The binder covers a surface of a Clan AA aspartic protease that spans the enzyme's N-terminus, a stretch of strand and loop containing the Asp-Thr-Gly motif, and the turns and flanking strands of two later segments. The starting design is a helical minibinder of 71 residues.

Target sequence: MGHTIVDIEISDMNGKHSEKVKALVDTGATLTTLPKQLADKLGIEPIRTEYVRTGAGIVKLDRGRAYIKLCGKEDAFSVWISDFIDKVLLGVVVLQSLGFEVDPTTEKLKPVPLLLY

Starting binder sequence: MTIEESFRSVEGKPGLNIVLWLLYEKVKNRSADEIRANVDRMLRKARREMMPEAYANFSRHVRQFERLLLQ

The two are predicted to dock like this:
Amino acid sequence: MGHTIVDIEISDMNGKHSEKVKALVDTGATLTTLPKQLADKLGIEPIRTEYVRTGAGIVKLDRGRAYIKLCGKEDAFSVWISDFIDKVLLGVVVLQSLGFEVDPTTEKLKPVPLLLY
Amino acid sequence: MTIEESFRSVEGKPGLNIVLWLLYEKVKNRSADEIRANVDRMLRKARREMMPEAYANFSRHVRQFERLLLQ
């Protein structure tokens, strides 16, 4: 059973709190999802609640914002916050925005050029 | 059914596949009581976030996976 786990750093938008964590890459997810406990520790406040489609059905999640650093590249991202997971699930928006993809043969991230069109 | 077959049954179900894997990694070397406690905690939290049909589907998969882990 192969899964891609990466080291990231997550910070609140004011840069007051940060955590280095291991995240599980989830290529089936648009946004990165944070455990609520981590979001609370970092002071990442929900902006709104929304409904999200998953393989199990519709889930109600809070949305917030965070800085995410991966392999020396960083930007601000919208994130989902969920209480029933306890590990960061790294979504496609972060991978594509920072120029990474999963190499299916090694199950590790590899750098790729950023694309327009 | 085996653990591998259980993972295959959810490969095409985004979110569900990842959460079952996370549960497995968290509890695979734990006692039966710890496995049960972790599953119960996960399901209590999921019930607060999932619509009823989603929760019914999620809990069914998680309980089936739990039974495999306890064998």

All structures and binding outcomes here are computed, not measured, and reflect how a model rates the interface. Each step makes substitutions in the incumbent, the best binder so far, and is compared with it.

## Step 1: W21Y

Binder W21, in helix 2, hydrogen-bonds to target H3 and packs against H3 and L24. With W21Y, the design ranks about the same. Tyrosine trades those contacts for one with target M1, suggesting that the indole hydrogen bond is dispensable. The starting design remains the incumbent.

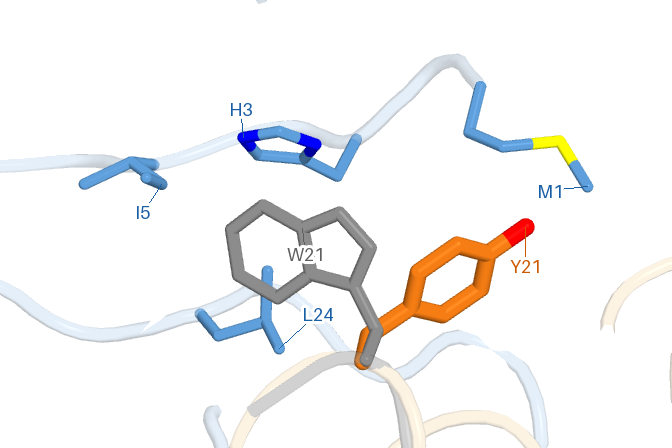
W21Y near target M1, H3 and L24, with the old side chain in gray, the new one in orange and target residues in blue. In every panel, a dashed line is a polar contact in that particular model; the discussion ignores those that don't recur across predictions.

## Step 2: E49M/M50Q

Binder E49, in helix 3, lies against target S82, D83 and F84, hydrogen-bonding to S82 and the D83 backbone, while its own backbone pairs with target K60. The adjacent loop residue M50 touches target V59 and F84. E49M/M50Q is predicted to destabilize the complex severely, and no reliable binding mode emerges. Lost hydrogen bonding at 49 or a polar amide on a hydrophobic patch at 50 could be responsible.

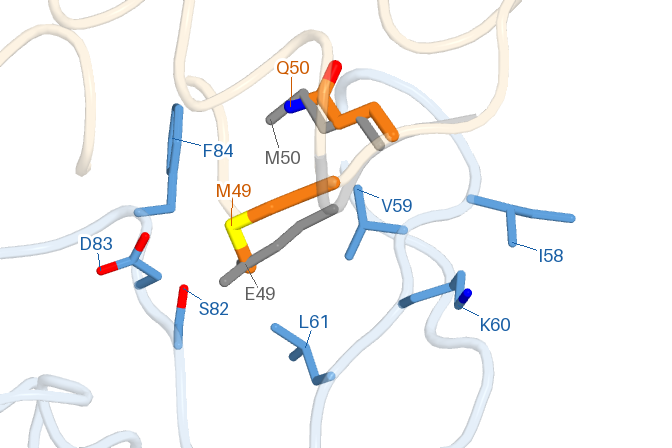
E49M/M50Q with target V59, K60, S82, D83 and F84.

## Step 3: S6L/I18Q

Binder S6, in helix 1, has no persistent target contact, whereas I18, in helix 2, rests on target L24, D26 and L89. S6L/I18Q is predicted to strengthen binding and becomes the incumbent. L6 stays off the interface and Q18 keeps the same partners. Nearby, the binder gains a backbone hydrogen bond from G15 to target D26, packing of L16 on target G55, and a hydrogen bond from N17 to target H3. The start of helix 2 may be better seated, but neither substitution can be credited alone.

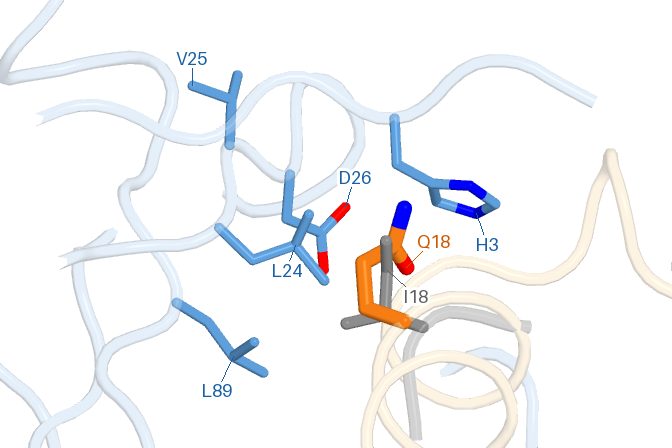
I18Q with target H3, L24, D26 and L89.

## Step 4: R8Y

In helix 1, binder R8 only grazes target M1. R8Y leaves predicted binding essentially unchanged and is not kept. Tyrosine makes no lasting contact, consistent with a position outside the interface.

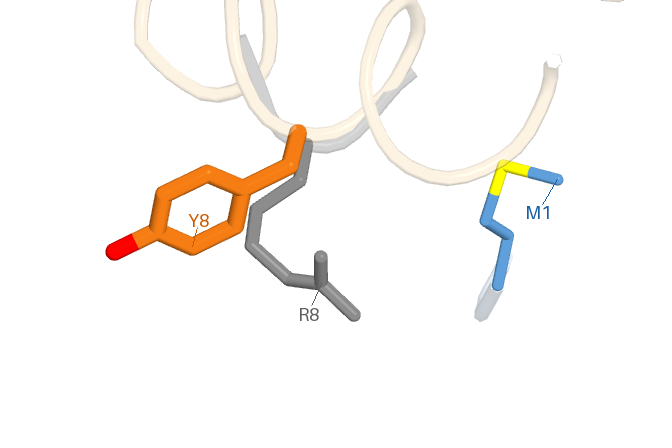
R8Y near target M1.

## Step 5: V19W

Binder V19, in helix 2, makes marginal contact with target F84, I85 and L89. V19W is predicted to stabilize the complex and is carried forward. Tryptophan packs against target T54 and F84, and binder L22 now reaches target I85 and L89. The large ring probably fills space that valine leaves open, outweighing the loss of contacts from binder G15, L16 and F58 to target D26, G55 and A56, respectively.

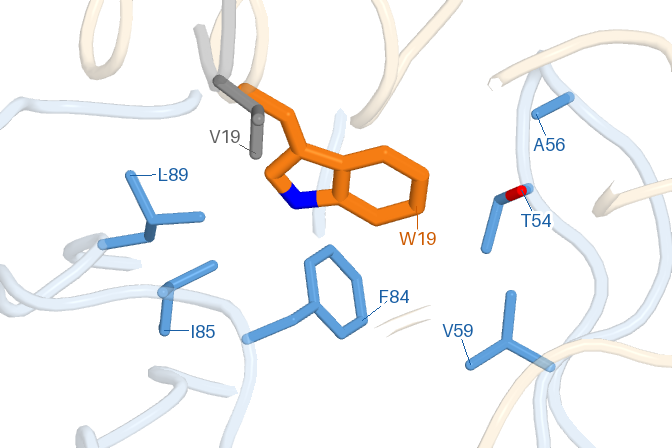
V19W with target T54, V59, F84, I85 and L89.

## Step 6: Q18I/W21Y

In the incumbent, Q18 contacts target L24, D26 and L89 and hydrogen-bonds to D26. Binder W21 hydrogen-bonds to target H3 and touches H3, I5 and L24. Q18I/W21Y ranks better and takes over as incumbent. Both side-chain hydrogen bonds disappear, but I18 keeps its packing partners, Y21 lies on target H3 and L24, and binder L16 gains target A56. Nonpolar fit may matter more here than hydrogen bonding. W21Y was neutral in the starting design, so the gain could come from isoleucine or from the combination in this new background.

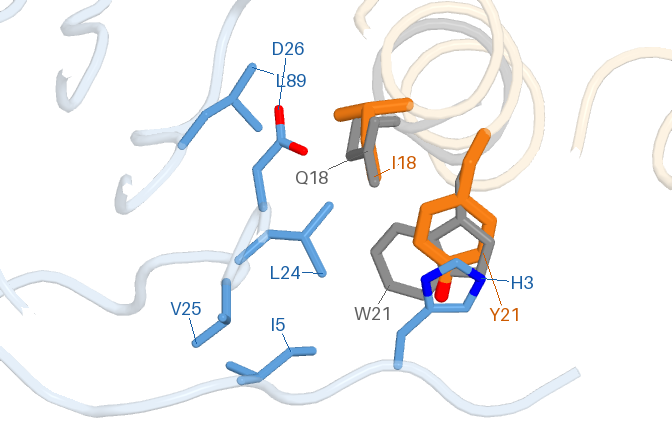
Q18I/W21Y with target H3, I5, L24, D26 and L89.

## Step 7: L16Q

Binder L16, early in helix 2, packs against target A56. L16Q is predicted to weaken binding drastically, leaving no dependable placement of the binder. An amide is probably a poor partner for the alanine methyl group, although leucine may also support the binder's own fold.

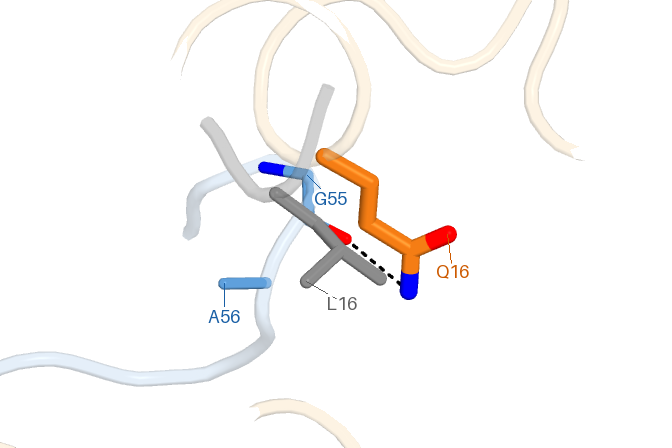
L16Q beside target G55 and A56.

## Step 8: I18D/A54P

Binder I18 sits on target L24, D26 and L89, and binder A54, in helix 4, meets target G57. The I18D/A54P design ranks far worse, with no well-defined complex. Either change is a plausible cause: aspartate brings negative charge to the target's leucines and acidic D26, and proline can distort a helix.

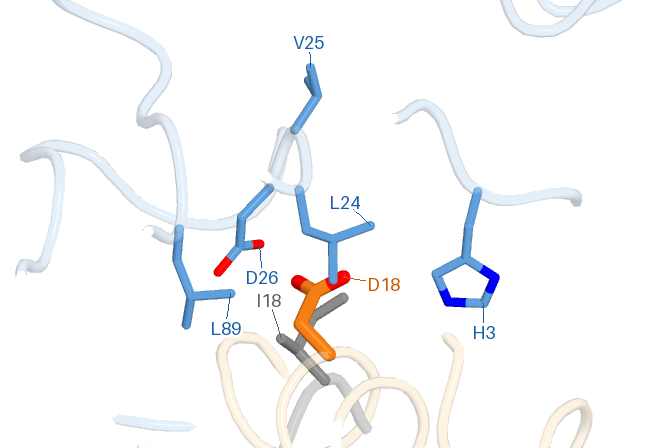
I18D with target L24, D26 and L89.

## Step 9: K13A/W19L

The binder loop residue K13 lies against target G55, while W19 contacts target T54, V59 and F84. A large loss of binding strength is predicted for K13A/W19L. A13 hardly reaches G55, and L19 retains only F84. The backbone hydrogen bond from binder P14 to target G55 is lost, as is packing of binder L16 on target A56 and of L22 on target L89. This fits the preference for bulk at 19 seen in step 5, though K13A may contribute.

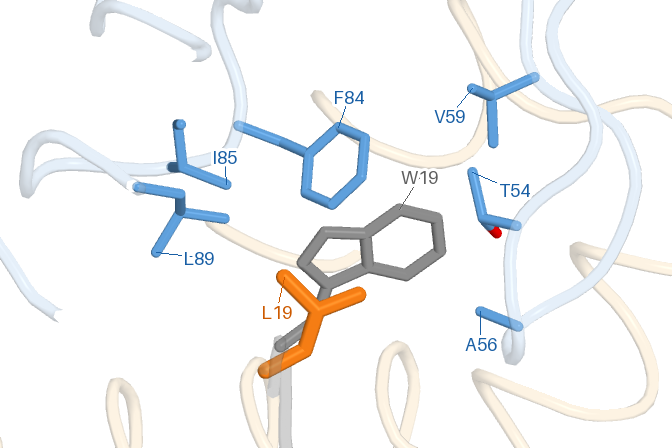
W19L with target T54, V59, F84 and L89.

## Step 10: E49R

Binder E49 hydrogen-bonds to target S82 and the backbones of K60 and D83, and packs along S82 to F84. E49R is predicted to weaken binding. Arginine keeps the K60 backbone bond and F84 contact and forms salt bridges with target D62 and D83. However, the hydrogen bonds to S82 and the D83 backbone vanish, along with packing of binder K45 on target D83 and A46 on target F84. The fit of glutamate appears to be worth more than the added charge pairing.

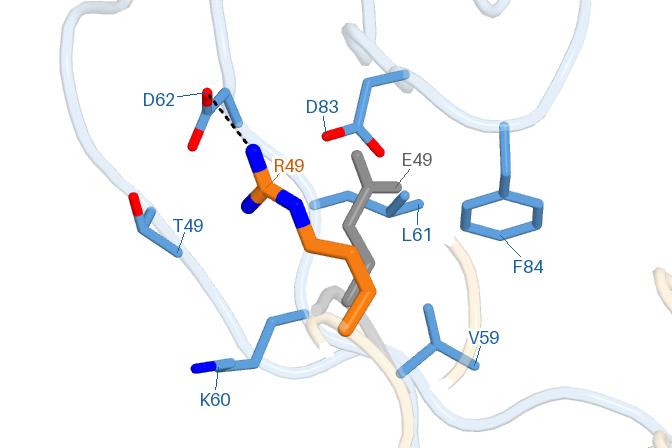
E49R with target K60, D62, D83 and F84.

## Step 11: Y21F/L22A

Binder Y21 touches target H3 and L24, and its neighbor L22 touches target L24, I85, K87 and L89. Y21F/L22A ranks level with the incumbent, which stays. F21 keeps its partners and adds target M1, while A22 merely brushes L24. New packing of binder W19 on target I85 and F58 on target F84 may offset the missing leucine.

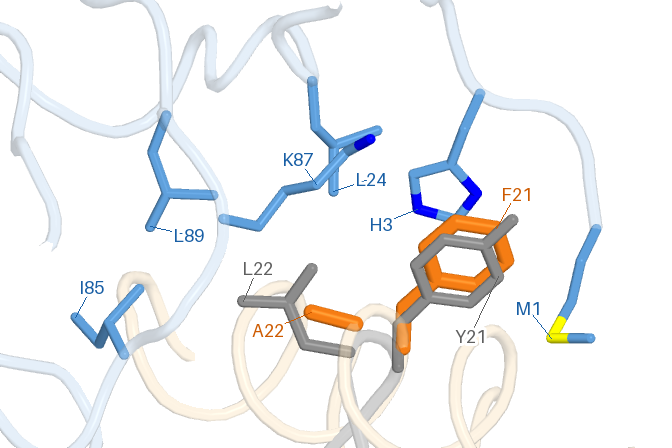
Y21F/L22A with target M1, H3, L24, I85, K87 and L89.

## Step 12: A46L/E49N

In helix 3, binder A46 faces target F84, and E49 hydrogen-bonds to target K60, S82 and D83. A46L/E49N is predicted to destabilize the complex greatly. Both new residues touch F84, and N49 bonds to K60 and D83 but not S82. Binder M50 loses target F84, M51 loses target Y51, and N57 loses its hydrogen bond to the target A56 backbone. Crowding by leucine, the shorter reach of asparagine, or both may shift this part of the binder.

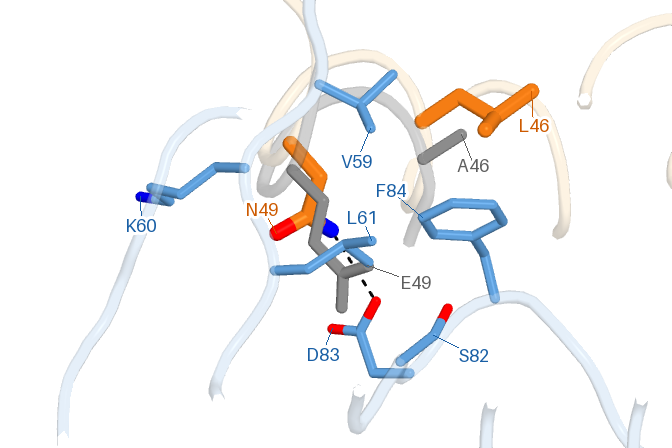
A46L/E49N with target K60, S82, D83 and F84.

## Step 13: K26R/A54G

Binder K26, in helix 2, forms a salt bridge with target D86, and binder A54 packs against target G57. K26R/A54G ranks worse. R26 preserves the bridge and also packs on D86, whereas G54 has only glancing contact with target A56 and G57. Glycine, which removes a methyl group and favors helices less, is the likelier cause, but it is not tested alone.

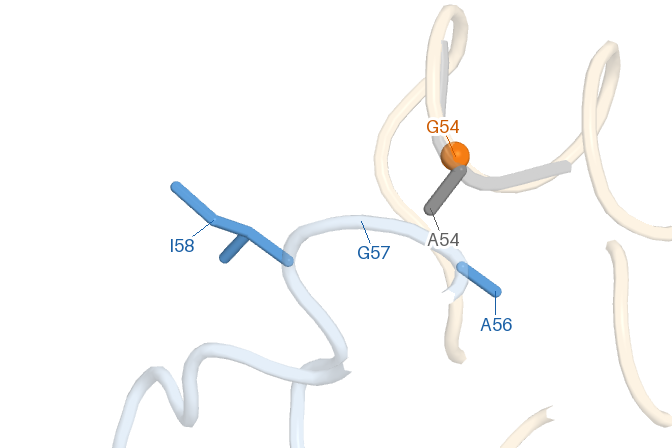
A54G with target A56, G57 and I58.

## Step 14: P14W/R48S

Binder P14, in a loop, touches target G28 and shares a backbone hydrogen bond with target G55. Binder R48, in helix 3, forms a salt bridge with target D83. Predicted binding is much weaker with P14W/R48S. W14 retains the proline's contacts, but S48 only skims target K60, and binder I18 loses target D26. The missing salt bridge and a less rigid loop are both possible explanations.

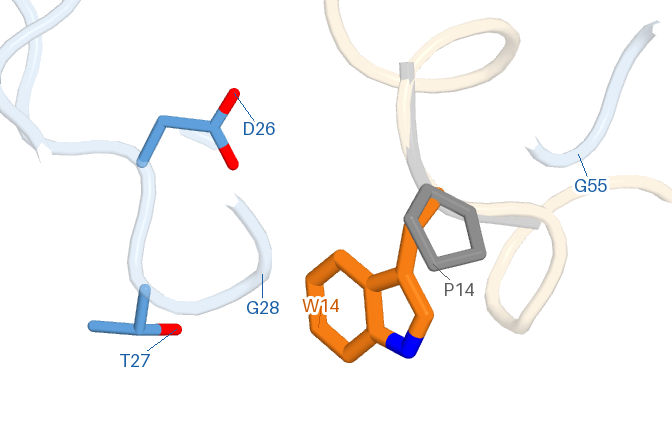
P14W with target D26, G28 and G55.

## Step 15: A54R

The methyl group of binder A54 sits by target G57. A54R is predicted to destabilize the complex sharply, and the binder finds no convincing position. Helix 4 probably approaches the target backbone too closely to admit a long, charged side chain.

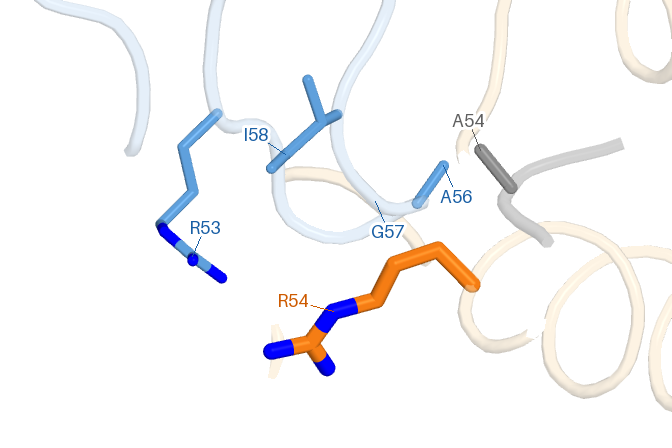
A54R with target R53, A56, G57 and I58.

## Step 16: F7E/K45N

Binder F7, in helix 1, contacts target M1. Binder K45, in helix 3, packs along target D83 and F84 and forms a salt bridge with D83. F7E/K45N ranks far below the incumbent and yields no trustworthy complex. Asparagine cannot supply the positive charge, and glutamate may disrupt hydrophobic packing around helix 1; their effects cannot be separated.

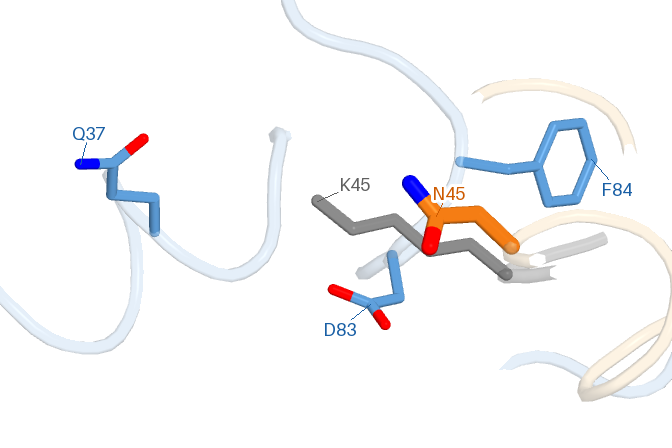
K45N with target Q37, D83 and F84.

## Step 17: K26H/K45I

Binder K26 and K45 form salt bridges with target D86 and D83, respectively, and K45 also touches target F84. K26H/K45I is predicted to weaken binding greatly. H26 scarcely reaches D86, and I45 keeps the packing on D83 and F84 but has no charge. This acidic loop seems to need cationic partners, though the share of each lysine is unknown.

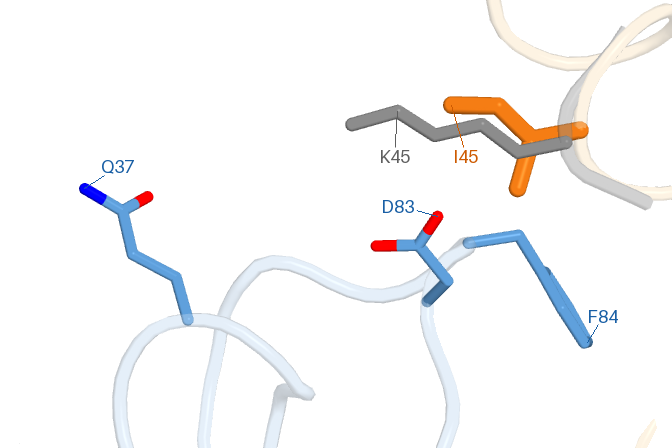
K45I with target Q37, D83 and F84.

## Step 18: E53K

Binder E53, in helix 4, makes only faint contact with target A56. E53K has no appreciable effect on predicted binding and is not kept. Lysine is equally peripheral, which probably explains why the charge reversal is tolerated.

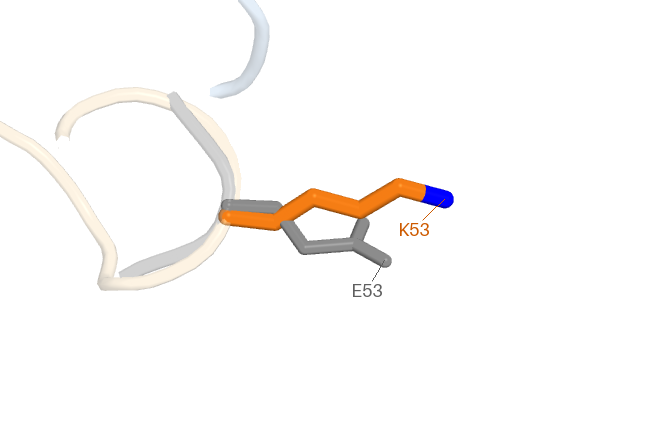
E53K, with no target residue close enough to be drawn.

## What the predictions favor

The best design overall is the incumbent from step 6, S6L/V19W/W21Y relative to the start. It ranks far better than the starting design, and its interface is predicted with confidence.

Final binder sequence: MTIEELFRSVEGKPGLNIWLYLLYEKVKNRSADEIRANVDRMLRKARREMMPEAYANFSRHVRQFERLLLQ

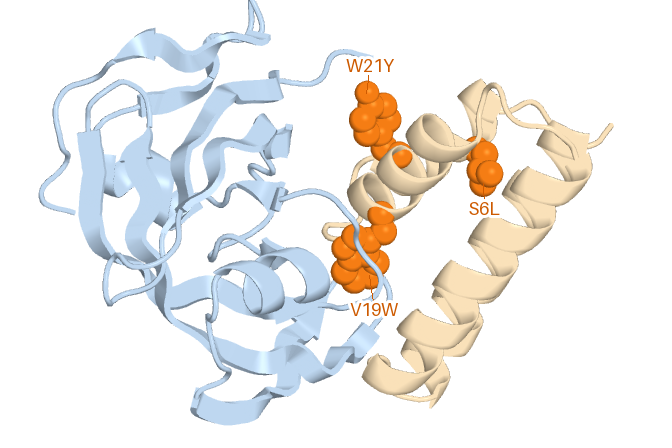
The final complex, with the target in pale blue, the binder in pale orange and side chains that differ from the start as orange spheres.

The predictions favor a hydrophobic face on binder helix 2: tryptophan at 19 against target T54, V59 and F84, leucine at 16 against target A56, and isoleucine at 18 on target L24 and L89, although glutamine is also accommodated there. Position 21 accepts each aromatic residue tried, and 22 tolerates alanine when paired with F21.

Around the target's S82 to D86 segment, they favor glutamate at binder 49 for its hydrogen bonds. Evidence from paired substitutions also supports keeping positive residues at 45 and 48 for target D83 and at 26 for target D86, with A46 and M50 against target F84. Binder 54 is best left as alanine beside target G57. The final model also has backbone hydrogen bonds from binder P14, E49 and M51 to target G55, K60 and I58, respectively.

The clearest changes to avoid are glutamine at binder 16 and arginine at 49 or 54, each unfavorable on its own. Paired substitutions also argue against shrinking W19, placing an acid at 18 or removing the basic residues that face the acidic loop. The peripheral positions 8 and 53 show no benefit from the changes tried.